Mutations in a nanobody modelled against an NlpC/P60 domain

A tryptophan on a β-strand, just ahead of a histidine, was the most distinctive residue of the site studied here. The target was an NlpC/P60 domain-containing protein from Lactobacillaceae, and the binder was a 123-residue nanobody. All structures were modelled, and every binding outcome was a prediction drawn from those models, not a measurement.

Target sequence: MTASQRTAIVNAALKYAGQDIPYVWGRKTPAGFDCSGLAAWVFNDAGLSLPSYTVSEEAYVSTTDVKTPADVITTAQPGDLLFWGDHGSSWHVAIYIGNGQYVAAPAPGYNVRVENVTTGFMPAFVGSYNA

Starting nanobody: QVQLVESGGGLVQAGGSLRLSCAASGSIGFIPRSGWYRQAPGKERELVAAIWDNGGKIYADSVKGRFTISRDNAKNTVYLQMNSLKPEDTAVYYCNFPMITDLGGELYPYNYWGKGTPVTVSS

Predicted starting complex, target first:
């Protein structure tokens, strides 16, 4: 991805984090998102093809495993994806926005929001989109 | 605390069927995906099938068309129907439930694994 594409992705992610958009499992639009639907919408809004399922999204990225929040900060660039779960069976995805932070549709009962990378909710790998 | 109870494994002739169950009990949070893995002796654990709450499913190529994953959300139970079993399906089968819980306004994932249920397919 270019620097301009990364900026567009981060700005779109932050825009949706500011709109009180609820988590709705299986939803893929700004009326409500699940985690992979948010990622797909943000990337498609930036003109980059990304499907709306976490496992399918793995096929569009080059991955690097991470173990600590510091690994994420040193490995990920803004606009990269963060994945939870094993390769080939991920169950959560979010958009990295830099400085140890990401935008996610986190779970039922929550809106799309900015979160910090923490050991208590630690992603398993970083995905850099293959432009 | 969460407990996983697996059942349905055993010895079966090639061409036969088994139905595995894995029930979660205790303080159940949000379970975004439920899955079955297997490990044969001397091999790495591999994904067999997974199901997401929206009904999305994946299968290992080696089991497509023979195995069916399903979930009963009311019972927090995931099933694996295994038909047309082959000797190469012999393994210990493990269920896996990542679970997100809310503690004091913060979300915490925990990755629960069953203890495993052996399946032996004789030729």

Residues were numbered sequentially along each chain, without an antibody numbering scheme. Each variant was made from the reference, the best design up to that point, and compared with it. The first reference was the starting nanobody, which the model could not place reliably on the target.

Introducing L107G/P109V into CDR3 gave looser predicted binding. The mutations removed a hydrophobic side chain and a rigid proline, which probably made the loop more flexible. With no dependable pose before or after, no contact could account for the result.

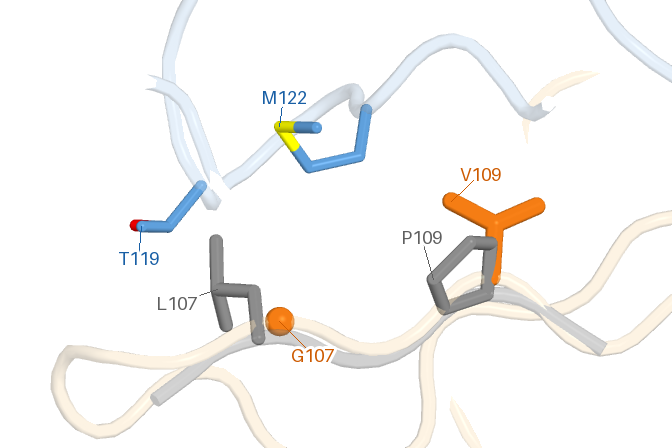
L107G/P109V near target T119 and M122, with the old binder laid onto the new pose, old side chains gray, new ones orange and target residues blue. Dashes in these pictures mark polar contacts in a single prediction; only those that persist from model to model count as bonds in the text.

P98Y/I100L, also in CDR3, lowered predicted binding. It exchanged a proline for a large aromatic and shifted the branch point of an aliphatic side chain. The placement remained uncertain, and the two effects could not be separated.

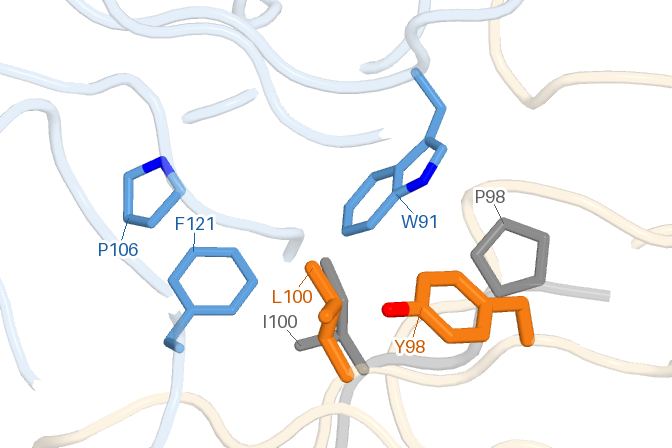
P98Y/I100L with target W91, P106 and F121.

Predicted binding for R33H/Y108N seemed weaker than for the reference. A long cationic side chain in CDR1 and an aromatic one in CDR3 both became shorter, but again there was no reliable interface to interpret.

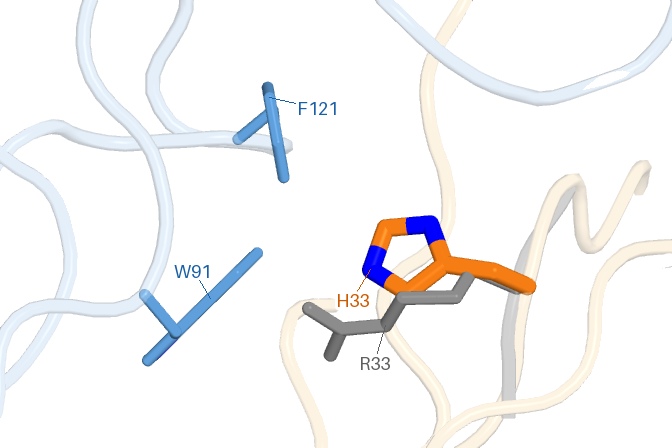
R33H near target W91 and F121, with the old binder laid onto the new pose.

According to the model, F30L probably impaired recognition of the target. Leucine kept this CDR1 position hydrophobic, so the phenylalanine's size or flat ring may have mattered, although neither design had a settled pose.

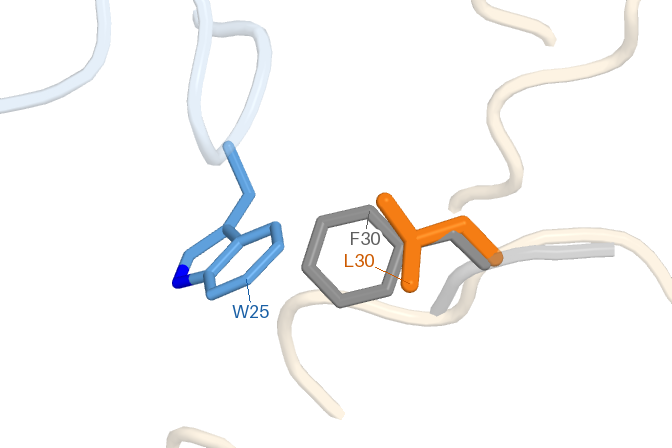
F30L near target W25, with the old binder laid onto the new pose.

Introducing N54F into CDR2 left predicted binding about steady. Replacing a small amide with an aromatic ring did not resolve the placement, and the starting nanobody remained the reference.

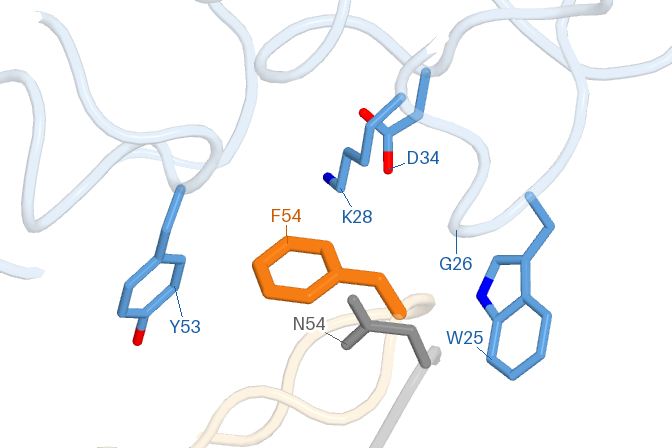
N54F with target W25, G26, D34 and Y53.

L107I/P109G raised predicted binding and became the reference. The model now placed the nanobody with confidence. In CDR3, I107 packed against target P106, Y110 and F121, and G109 formed a main-chain hydrogen bond with target G120. Glycine, unlike proline, has a backbone NH and can adopt many conformations, which may have let the loop lie against the target. Neither mutation was tested alone.

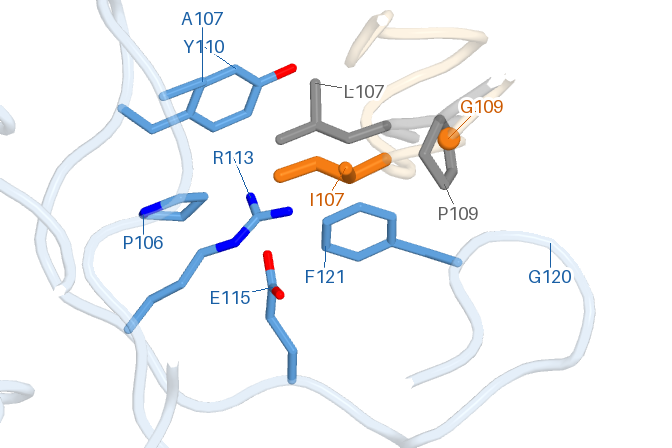
L107I/P109G with target P106, Y110, G120 and F121.

Predicted binding for R33N/I100Y seemed far weaker than for the reference, and the pose became uncertain again. Binder R33 had hydrogen-bonded to the side chain and backbone of target S89 while lying against target W91, and binder I100 had packed against target W91 and F121. Asparagine may have been too short to reach, or tyrosine too bulky to fit.

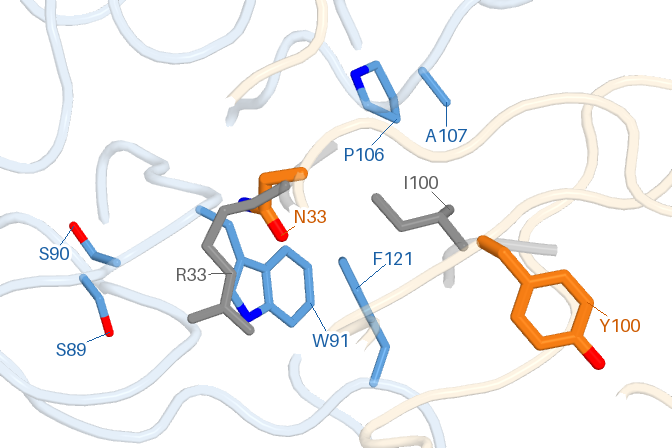
R33N/I100Y with target S89, W91 and F121, the variant laid onto the earlier design's pose.

According to the model, G56Y/D102I probably enhanced recognition by a large margin, and both mutations were carried forward. In CDR2, where glycine had made no stable contact, Y56 packed against target Y53. In CDR3, I102 kept the aspartate's packing against target Y110 but gave up its hydrogen bond. One hydrogen bond from binder R33 to target S89 was also lost, as were the contacts of binder I107 with target P106 and Y110. Nonpolar burial against the two tyrosines plausibly outweighed these losses.

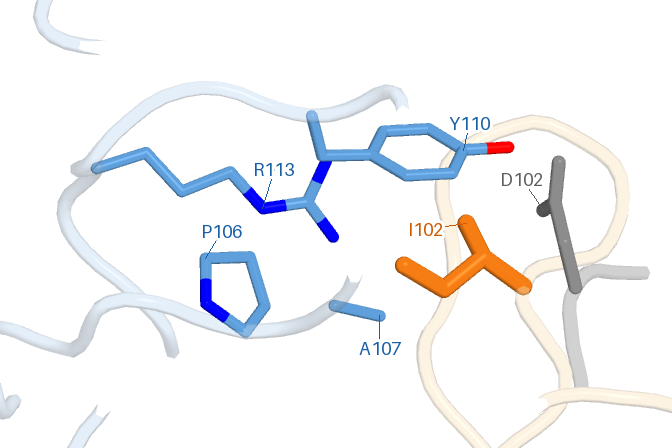
D102I with target P106, A107, Y110 and R113.

Introducing I107Y/Y108W gave much looser predicted binding. Binder Y107 retained target F121 and also reached target P106, R113 and E115, while W108 lay against target G120 as the tyrosine had. Binder R33 regained its bond to target S89, and binder N54 lost its packing on target Y53. The contacts did not explain so large a drop, though the bigger rings may have crowded CDR3.

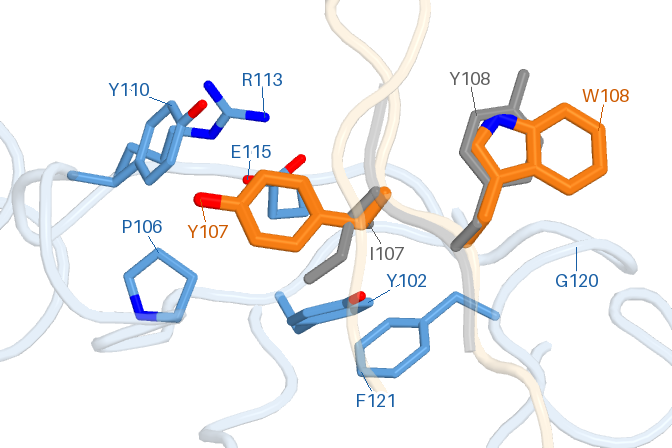
I107Y/Y108W with target P106, R113, E115, G120 and F121.

P98L sharply lowered predicted binding. Leucine packed against target W91 as the proline had, binder W52 joined it there, and binder R33 recovered its bond to target S89. Since no contact was lost, proline's compact ring or its restraint on the CDR3 backbone may have been what mattered.

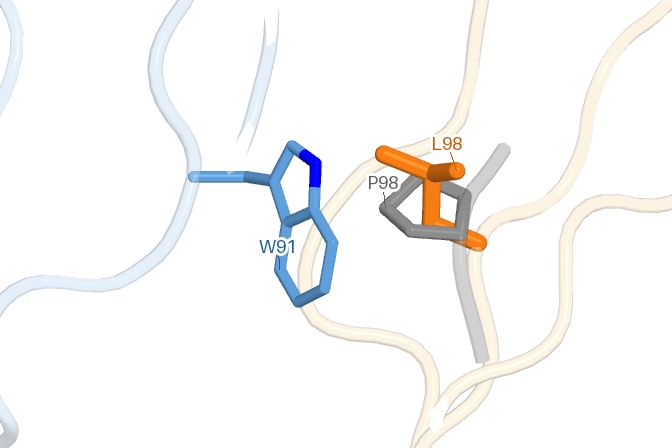
P98L with target W91.

Predicted binding for I102A seemed weaker than for the reference. Alanine still touched target Y110, and the contacts of binder R33 and I107 that had disappeared with G56Y/D102I returned. This single mutation suggested that the larger nonpolar surface of isoleucine was worth more than those contacts.

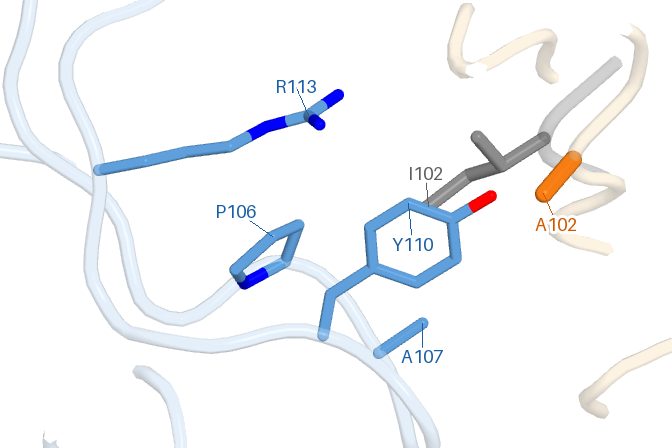
I102A with target P106, A107, Y110 and R113.

According to the model, P98F probably impaired recognition severely. Phenylalanine kept the contact with target W91, and binder W52 again gained one. An aromatic replacement thus fared as poorly as an aliphatic one, consistent with a need for proline's shape at this position.

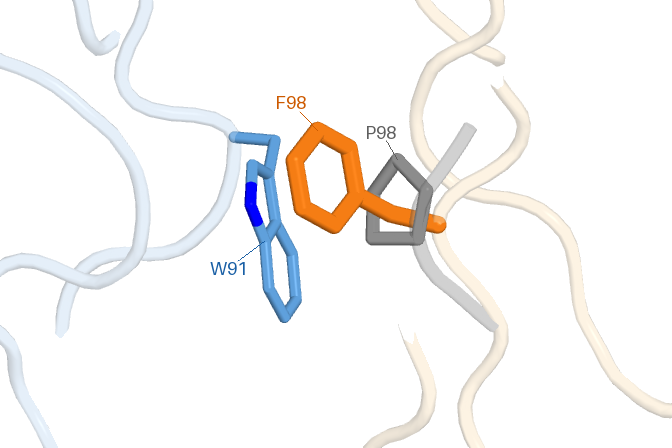
P98F with target W91.

Introducing D53S into CDR2 left predicted binding about steady, and the reference was kept. The aspartate had hydrogen-bonded to target Y23 and, through its backbone, to target W25. Serine lost both bonds but still packed against W25, while binder W52 gained contact with target W91. The bonds therefore appeared dispensable, or their loss was offset.

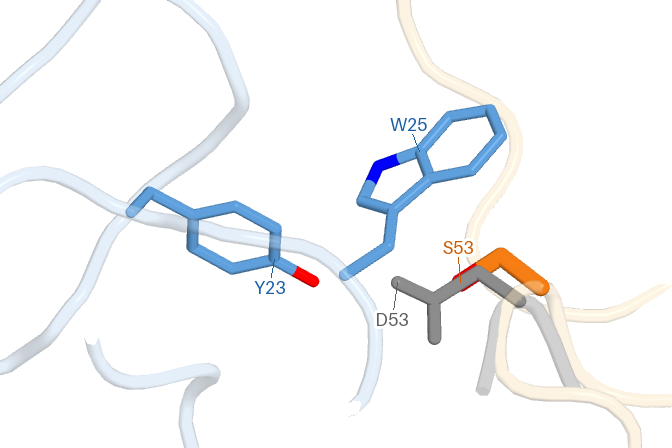
D53S with target Y23 and W25.

P32L/I102V greatly lowered predicted binding and left no reliable pose. In the reference, P32 of CDR1 had packed against target W91, and I102 against target Y110. Because the more drastic truncation to alanine at 102 had preserved a pose, P32L was the likelier cause, although it was not isolated.

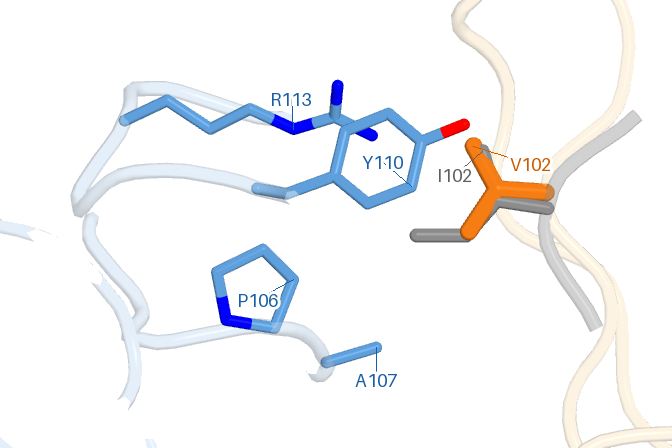
I102V with target P106, A107, Y110 and R113.

Predicted binding for N54P seemed stronger than for the reference, and the mutation was kept. The asparagine had hydrogen-bonded to target D34 and packed against target Y53, whereas proline only grazed target G26. Binder D53 lost its bond to target Y23, and binder F30 gained packing against target W25. Proline may have helped indirectly by fixing the CDR2 turn, which the aromatic ring of N54F would not have done.

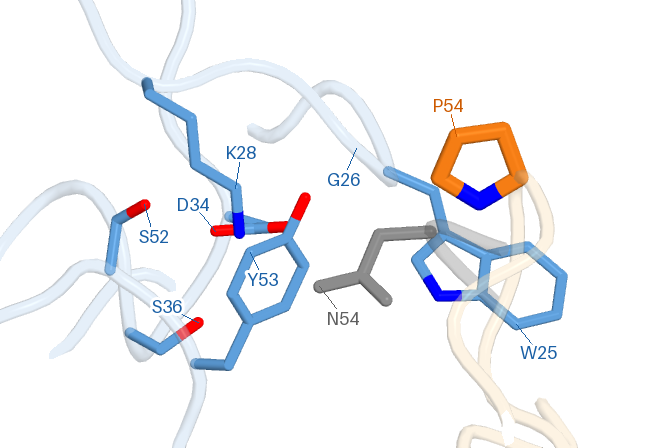
N54P with target W25, G26, D34 and Y53.

According to the model, P32S/Y56S probably impaired recognition. Binder S32 traded packing on target W91 for a hydrogen bond to its backbone, and binder S56 still touched target Y53. Binder W52, I58 and N73 gained contacts with target Y53, S89 and W25, respectively. These apparently did not make up for losing the two rings, whose separate contributions remained unknown.

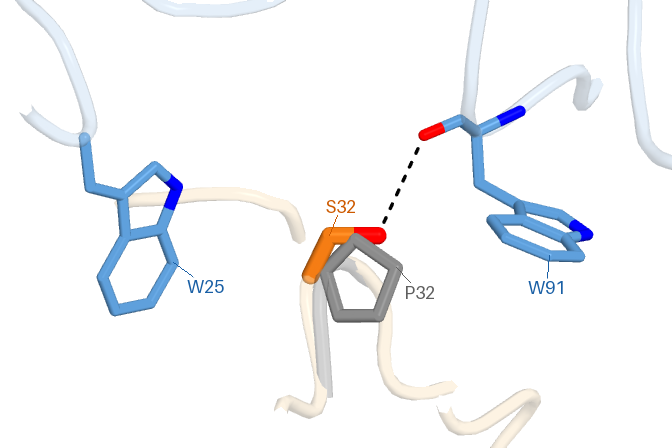
P32S with target W25 and W91.

The best design overall carried N54P/G56Y/D102I/L107I/P109G. It had a confidently modelled interface and far stronger predicted binding than the starting nanobody.

Final nanobody: QVQLVESGGGLVQAGGSLRLSCAASGSIGFIPRSGWYRQAPGKERELVAAIWDPGYKIYADSVKGRFTISRDNAKNTVYLQMNSLKPEDTAVYYCNFPMITILGGEIYGYNYWGKGTPVTVSS

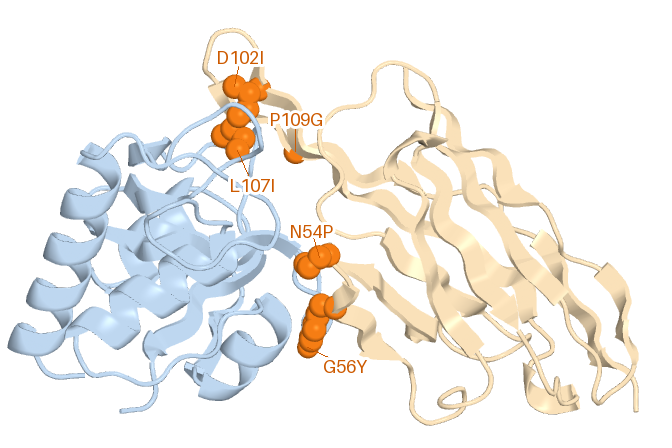
The whole final complex, with the target pale blue, the binder pale orange and side chains that differ from the start as orange spheres.

Taken together, the predictions favored close nonpolar packing on the target's aromatic residues. Target W91 was central, met by binder P32, R33, P98 and I100, with the evidence strongest for proline at 98. Target S89 and S90 supplied polar anchors, S89 bonding to binder R33 and framework Y37, and the S90 backbone to binder W52. Target W25 was covered by binder F30, D53 and R71, and target Y53 by the ring of binder Y56. Nearby, proline was preferred at binder position 54, and position 53 tolerated serine.

Along CDR3, the predictions favored isoleucine at 102 against target Y110, and at 100 and 107 against target F121. Binder Y108 lay against target G120, and glycines at 105 and 109 made backbone hydrogen bonds with target R113 and G120. The changes to avoid were larger side chains at 98, alanine at 102, joint enlargement of 107 and 108, and the combinations that replaced P32 or R33. Extra contacts or hydrogen bonds were not in themselves a guide to stronger predicted binding.